The binding site on this HMA domain-containing protein from Brachyspira posed a problem of mixed chemistry. It offered little hydrophobic surface, combining a loop rich in glycine and cysteine with amide side chains and charges of both signs.

Target sequence: MKNVTIKIKGMGCQNCVKAVTEELSALDGVSKVNVSLENACAEVEYDESKVSTDKMLDTIKELEYEPSL

Starting antibody Fv: VH: QVQLQESGPGLVKPSETLSLTCTVSGYSISSGGIWGWIRQPPGKGLEWIGSIIGLEFIYYNPSLKTRVTISVDTSKNQFSLKLSSVTAADTAVYYCARYPNDYSGGSGLSMDALDIWGQGTMVTVSS VL: QSALTQPPSASGSPGQSVTISCTGTSSDTRYFDYVSWYQQHPGKAPKLMIYEDSKRPSGVPDRFSGSKSGNTASLTVSGLQAEDEADYYCSSVGRKNELVFGGGTKLTVL

Predicted complex (target, then binder):
């Protein structure tokens, strides 16, 4: 299991947090997701044999936010 | 402690641009925050116009998006609203407001609630 | 038209409880959370009464309570008092950072 912190711009509301949390948590291999409006980031615990950070970035981009590592 | 005050012309001619300024005291806009404009036509409900988050991201009500600009002047501790091509339908009380970032529970910057409002300024669109 | 539907009016007698509903009708109904409620007396700016569905800002009496079930949020005013006569608005922000107000409810204290 690995951990990554993804910076996310464009989250202005708690429903934004809910959307990112739900979509990242739905990825096979993601075990924990903690999204923070205050810190503008998501902390993700995952199995690197099942899911990549690129897939996480794509997932967040599809929600129309601006992720980066 | 944080206070907001709207200012600008109370009368605007049709087809011209409505221009308002919100002066912030007790807080430095350069520190960030979420700031918004809301309006209320006489006898009607509240309508969100737009918000600026962290001096960087601006979001507008889709129904007004083509006519509205929100901007910030950190040197004057002000944020402003311009609404172009006004008609009688734009007659309303205009409020500026701040979104809280310091409630019990420490949720941070969020557009979900507006805890500090200016007193409002009436703008009439008439020839 | 608002994507949040409120009854246009509600009423109660002093000391009673009144509940005002706020129902989401937008395509983003699964992200209908974190509802706020505002009280507005005539000629005054709105005042935040409830945020995050059920939390009260400091200085708001505990007779004001909020709840949410499914696609409907509710504001309940218990121990109704004359000064509670006002307009009440709900609001929610969808995941695309769009703030929407309900149409408002005029609460009358009989």
């Amino acid at each position: 299991m690995k951990n990554v912190t993804i910076k996310i711009k464009g989250m202005g509301c708690q429903n934004c947090v809910k959307a990112v949390t739900e979509e990242l948590s739905a990825l096979d291999g993601v075990s924990k997701v903690n999204v923070s409006l205050e810190n503008a980031c998501a902390e993700v615990e995952y199995d690197e044999s099942k899911v990549s950070t690129d897939k996480m970035l794509d997932t967040i981009k599809e929600l129309e936010y601006e992720p980066s590592l | 402690q944080v206070q907001l005050q709207e200012s600008g012309p109370g009368l605007v001619k049709p087809s011209e641009t409505l221009s308002l300024t919100c002066t912030v005291s007790g807080y430095s806009i350069s520190s960030g925050g979420i700031w918004g404009w809301i309006r209320q036509p006489p006898g009607k409900g509240l309508e969100w116009i737009g918000s600026i988050i962290g001096l960087e991201f601006i979001y507008y009500n889709p129904s007004l998006k083509t006519r509205v600009t929100i901007s910030v002047d950190t040197s004057k501790n002000q944020f402003s609203l311009k609404l172009s091509s006004v008609t009688a339908a734009d007659t309303a009380v205009y409020y500026c407001a701040r979104y809280p970032n310091d409630y019990s529970g420490g949720s941070g910057l969020s557009m979900d609630a507006l805890d500090i409002w200016g007193q409002g300024t009436m703008v009439t669109v008439s020839s | 038209q608002s994507a949040l539907t409120q009854p246009p009016s509600a009423s109660g007698s002093p000391g009673q409880s009144v509940t005002i509903s706020c129902t989401g009708t937008s395509s983003d109904t699964r992200y209908f959370d974190y509802v706020s409620w505002y009280q507005q007396h005539p000629g005054k700016a709105p005042k935040l009464m409830i945020y995050e569905d059920s939390k009260r800002p400091s200085g708001v009496p505990d007779r004001f309570s909020g709840s949410k079930s499914g696609n409907t949020a509710s504001l309940t005013v218990s121990g109704l008092q004359a000064e509670d006569e006002a307009d009440y608005y709900c609001s929610s922000v969808g995941r695309k950072n769009e703030l929407v107000f309900g149409g408002g409810t005029k609460l009358t204290v009989l």

Heavy chain (HC) and light chain (LC) residues were numbered sequentially along each chain, and residues without a chain label belong to the target. No experimental measurements were used; all structures and binding effects were computational predictions.

## Mutant 1

With aspartate in place of HC Met111 and proline in place of LC Tyr34, predicted binding was severely compromised. Met111 had lain against Gly12, sharing a backbone hydrogen bond, while Tyr34 had covered Gln14 and Asn15. The mutant gave no reliable complex, and the two mutations could not be judged separately.

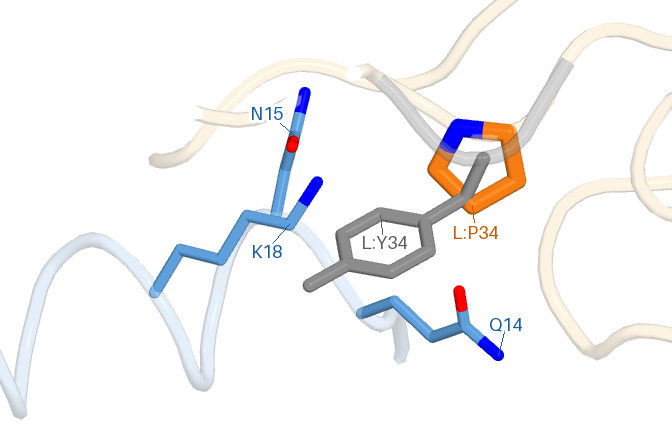
Proline (orange) in place of LC Tyr34 (gray), with target Gln14, Asn15 and Lys18 (blue). These views use one predicted model apiece and draw its polar contacts as dashes; some don't hold up in repeat predictions, and the text doesn't count them.

## Mutant 2

Histidine in place of HC Tyr59 and phenylalanine in place of HC Leu109 were predicted to be roughly neutral for binding. His59 hydrogen-bonded to the Gly10 backbone and touched Tyr65, while position 109 still only grazed Leu37. LC Arg95 lost its bond to the Leu63 backbone, possibly offsetting the gains. The starting design was retained.

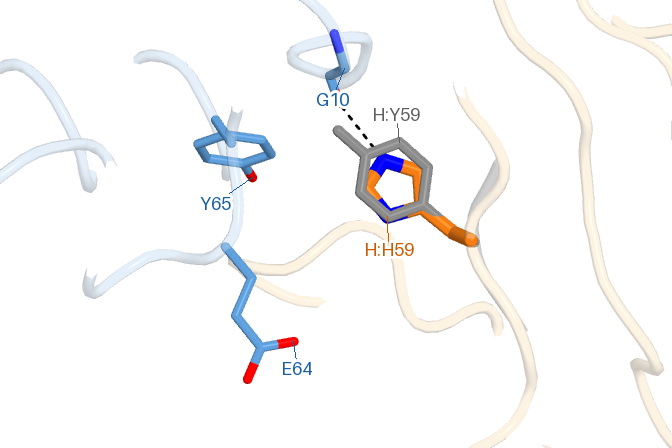
Histidine in place of HC Tyr59 near Gly10, Glu64 and Tyr65, with the old binder overlaid on the new pose.

## Mutant 3

The mutant with arginine in place of HC Gly32, leucine in place of HC Ile53 and asparagine in place of LC Tyr31 was predicted to bind better, and became the working design. Arg32 reached the Glu38 backbone with a hydrogen bond that glycine had not made, while Leu53 stayed peripheral. Asn31 gave up tyrosine's backbone bond to Asn15 and its packing on Asn15, Lys18 and Ala19, so those contacts appeared dispensable.

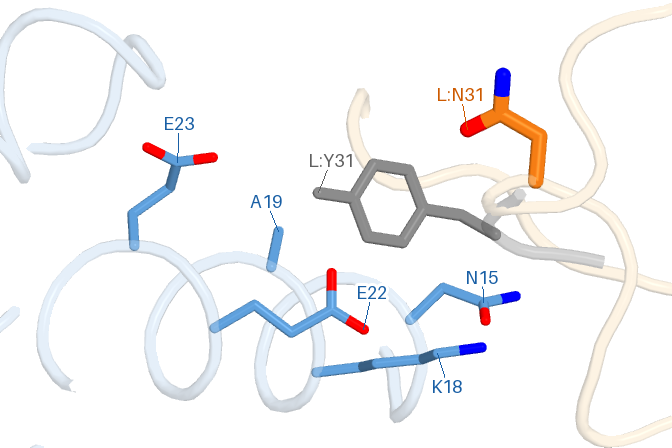
Asparagine in place of LC Tyr31, with Asn15, Lys18, Ala19, Glu22 and Glu23.

## Mutant 4

When glutamine was put in place of HC Ser107 and tyrosine in place of LC Asn97, predicted binding was worse. Ser107's hydrogen bond to Gln14 disappeared. Tyr97 rested on Cys13 and Cys16 but lacked asparagine's bonds to the Gly10 and Gly12 backbone, suggesting that a small polar group suited this exposed main chain better than a ring.

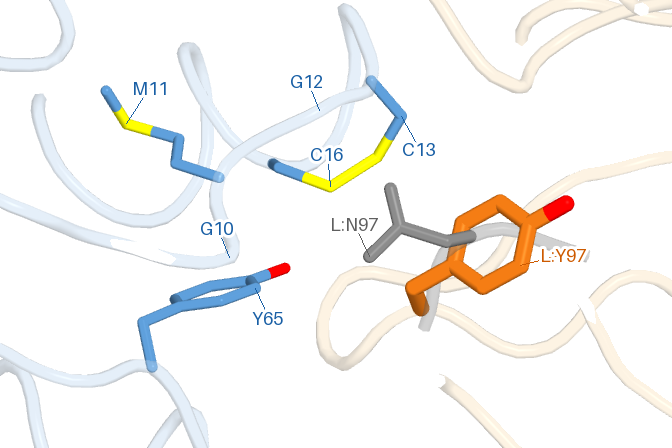
Tyrosine in place of LC Asn97, with the Gly10–Cys13 loop, Cys16 and Tyr65.

## Mutant 5

With tryptophan in place of HC Glu56 and leucine in place of LC Tyr34, predicted binding suffered greatly, and no dependable pose emerged. Tryptophan could not reproduce Glu56's salt bridge to Lys9, and leucine lacked the flat ring that had lain over Gln14 and Asn15. Either loss might have been responsible.

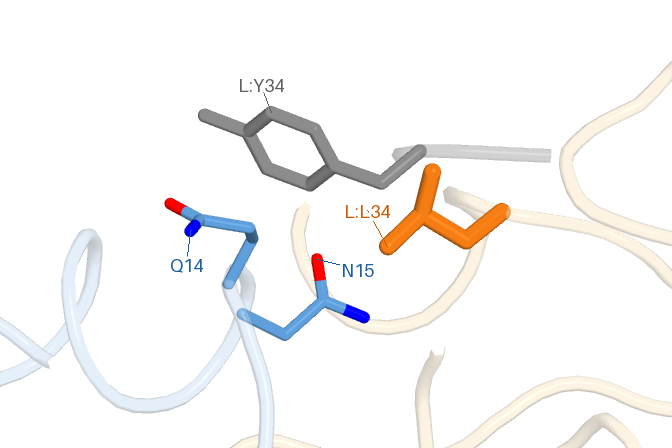
Leucine in place of LC Tyr34, beside Gln14 and Asn15.

## Mutant 6

Asparagine in place of both HC Arg32 and HC Phe57, with phenylalanine in place of HC Asp112, was predicted to be highly detrimental. Arg32 had bonded to the Glu38 backbone, and Phe57 had covered Lys9, Gly10 and Glu66. Asp112 had fitted against Cys13 and Gln14, hydrogen-bonding to the latter's backbone as a phenyl ring cannot. The mutant could not be placed reliably on the target.

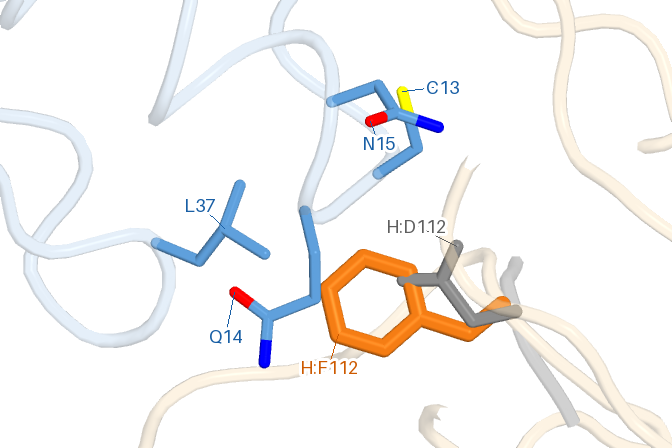
Phenylalanine in place of HC Asp112, overlaid on the earlier pose near Cys13, Gln14, Asn15 and Leu37.

## Mutant 7

The mutant with histidine in place of HC Asp112 and serine in place of LC Asn97 looked far weaker than the working design in the prediction, and its pose was uncertain. Both original side chains had bonded to target backbone, at Gln14 and at Gly10 and Gly12 respectively. The replacements were also polar, so reach and geometry probably mattered too.

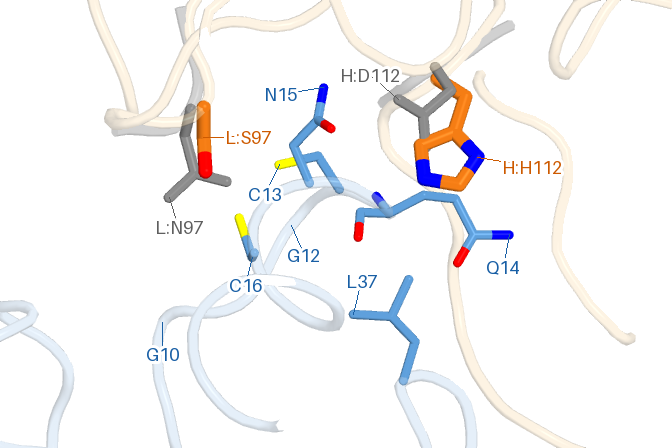
Histidine in place of HC Asp112 and serine in place of LC Asn97, overlaid on the earlier pose around Gly10, Gly12 and Gln14.

## Mutant 8

When serine was put in place of LC Gly94 and histidine in place of LC Arg95, predicted binding was better, and both were carried forward. Local contacts did not explain this: position 94 still skimmed Cys13, Asn15 and Cys16, and His95 kept the Ala19 contact and the backbone bond to Tyr65. The gain may have come through LC Arg30, which now touched Ala19 and paired with Glu22, although LC Lys96 lost its salt bridge to Glu64.

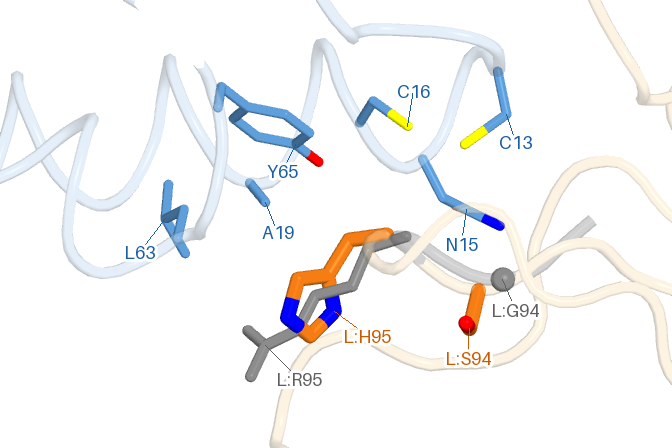
Serine in place of LC Gly94 and histidine in place of LC Arg95, near Cys13, Asn15, Ala19 and Tyr65.

## Mutant 9

With leucine in place of HC Met111, glycine in place of LC Ser94 and arginine in place of LC His95, predicted binding was compromised. Leu111 preserved both the packing and the backbone bond at Gly12. The LC reversions kept their own contacts, but LC Arg30 left Ala19, consistent with an indirect benefit from Ser94 and His95.

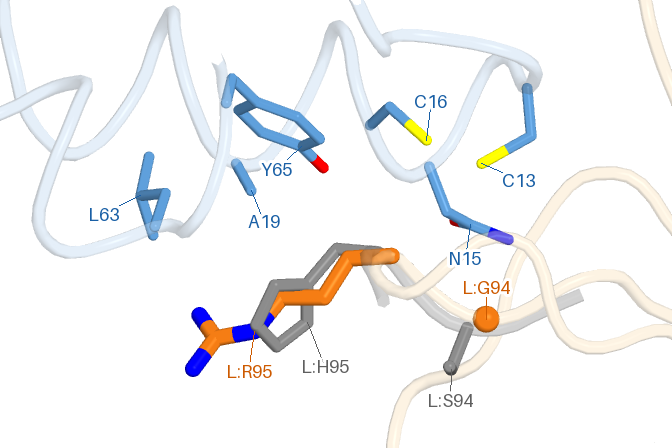
Glycine in place of LC Ser94 and arginine in place of LC His95, near Cys13, Asn15, Ala19 and Tyr65.

## Mutant 10

Proline in place of HC Ser107 and alanine in place of HC Asp112 were predicted to be detrimental. Position 107 lost only a marginal contact with Glu38. The likelier cause was Ala112, which lacked the carboxylate for bonding to the Gln14 backbone and no longer lay against Cys13.

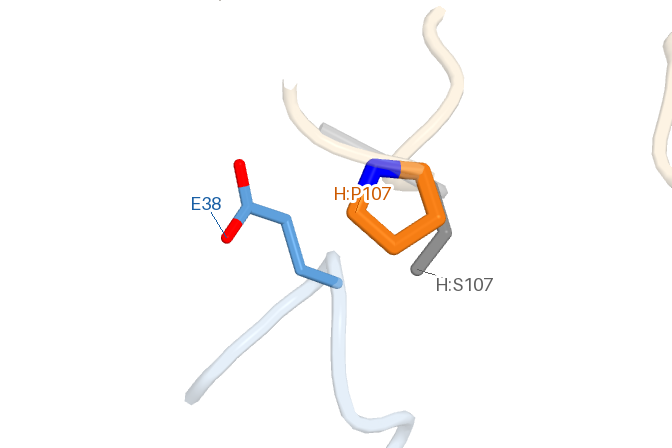
Proline in place of HC Ser107, with Glu38.

## Mutant 11

The mutant with isoleucine in place of HC Phe57 and lysine in place of LC Asp33 looked like a poorer binder in the model. Ile57 merely brushed Gly10, where the ring had spanned Lys9, Gly10 and Glu66. Lys33 kept the backbone bond to Asn15 but replaced a salt bridge to Lys18 with adjacent like charges. The HC Glu56–Lys9 and LC Arg30–Glu22 pairs also broke.

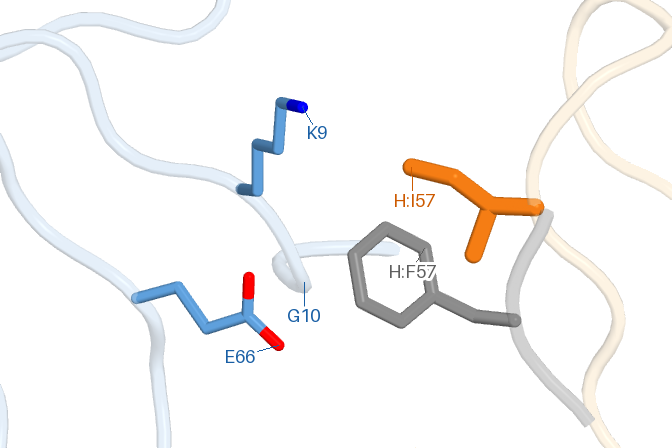
Isoleucine in place of HC Phe57, with Lys9, Gly10 and Glu66.

## Mutant 12

When histidine was put in place of HC Gly105, and asparagine in place of both HC Leu109 and LC Arg30, the mutant was predicted to bind about equally well. It was not adopted. Position 105 stayed clear of the target and 109 remained marginal. Asn30 surrendered the Ala19 contact and salt bridges to Glu22 and Glu23, which suggested that these were inessential or compensated and weakened the Arg30 explanation for mutant 8.

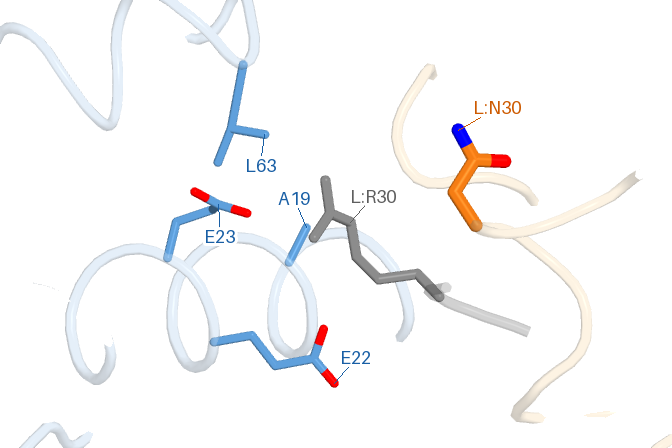
Asparagine in place of LC Arg30, with Ala19, Glu22, Glu23 and Leu63.

## Mutant 13

With histidine in place of HC Phe57 and asparagine in place of LC Val93, predicted binding fell sharply. The contacts did not account for this: His57 still met Lys9, Gly10 and Glu66, and Asn93 kept the Cys13 contact and the backbone bond to Asn15. Both mutations made a nonpolar side chain polar, possibly raising the cost of shedding water.

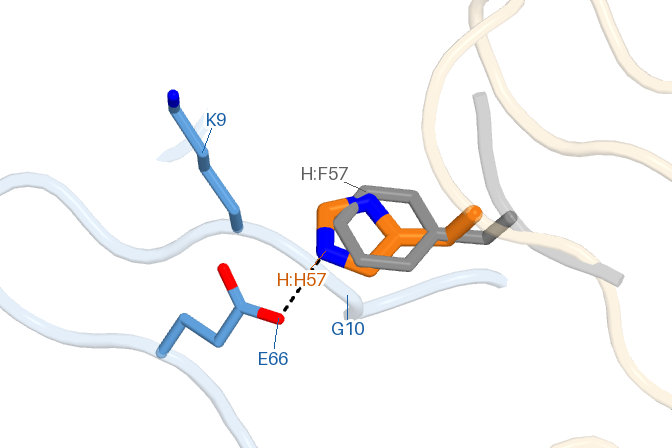
Histidine in place of HC Phe57, with Lys9, Gly10 and Glu66.

## Mutant 14

Glutamine in place of HC Glu56, phenylalanine in place of HC Tyr59 and arginine in place of LC Tyr34 were predicted to be very damaging, leaving no credible pose. Together they removed the charge paired with Lys9, the hydroxyl by then bonded to the Gly10 backbone, and the ring over Gln14 and Asn15.

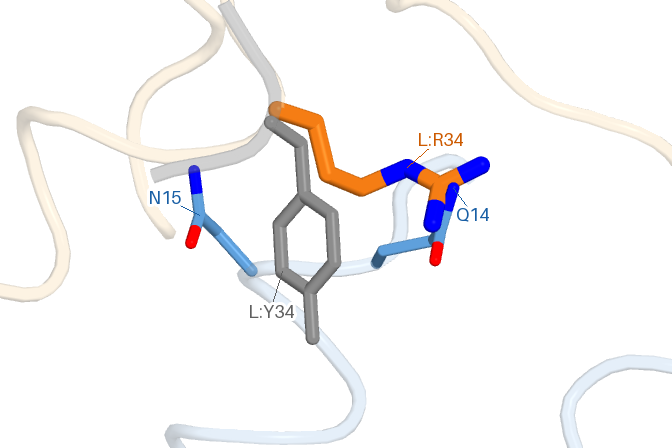
Arginine in place of LC Tyr34, overlaid on the earlier pose beside Gln14 and Asn15.

## Mutant 15

The mutant with alanine in place of HC Ser107 and leucine in place of LC Phe32 was predicted to bind better than the working design, and replaced it. The contacts offered no explanation. Position 107 traded a faint contact with Glu38 for one with Leu37, and LC position 32 had no stable target contact before or after.

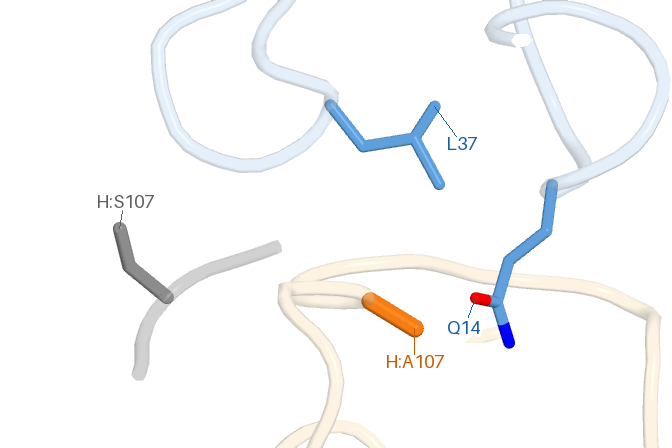
Alanine in place of HC Ser107 near Gln14 and Leu37, with the old binder overlaid on the new pose.

## Final design and target preferences

Mutant 15 was the best overall, with a confidently modelled interface and predicted binding far better than the starting design's. It carried HC Arg32, Leu53 and Ala107, and LC Asn31, Leu32, Ser94 and His95.

Final sequence: VH: QVQLQESGPGLVKPSETLSLTCTVSGYSISSRGIWGWIRQPPGKGLEWIGSILGLEFIYYNPSLKTRVTISVDTSKNQFSLKLSSVTAADTAVYYCARYPNDYSGGAGLSMDALDIWGQGTMVTVSS VL: QSALTQPPSASGSPGQSVTISCTGTSSDTRNLDYVSWYQQHPGKAPKLMIYEDSKRPSGVPDRFSGSKSGNTASLTVSGLQAEDEADYYCSSVSHKNELVFGGGTKLTVL

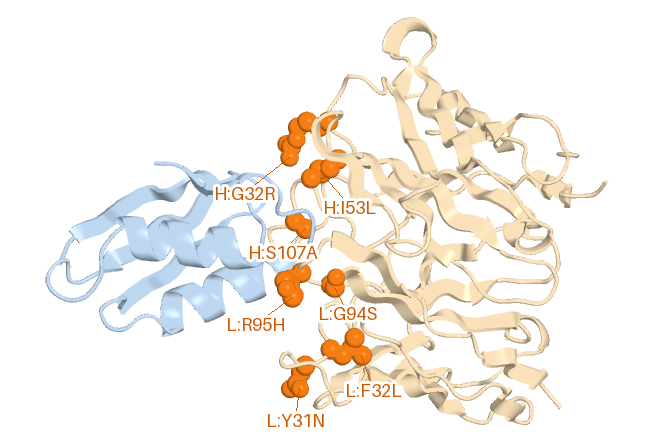
The final complex, with the target pale blue, the binder pale orange and mutated side chains as orange spheres.

Because mutations always came in groups, preferences at single positions were inferred. The predictions favored compact polar side chains against the backbone from Gly10 to Gln14, namely HC Asp112 and LC Asn97, supported by backbone pairing between HC Met111 and Gly12. They favored aromatic rings at LC Tyr34, over Gln14 and Asn15, and HC Phe57, over Lys9, Gly10 and Glu66. Nonpolar LC Val93 suited Cys13, while the acidic HC Glu56 and LC Asp33 matched Lys9 and Lys18. LC Glu52 and Ser92 added hydrogen bonds to Gln14 and Asn15, and HC Tyr59 one to Gly10.

Improvements came from around this core, including LC Ser94 with His95. The predictions argued against removing either ring, making LC 93 or HC 57 polar, resizing HC Asp112 or LC Asn97, and neutralizing or reversing the charges that faced the two lysines.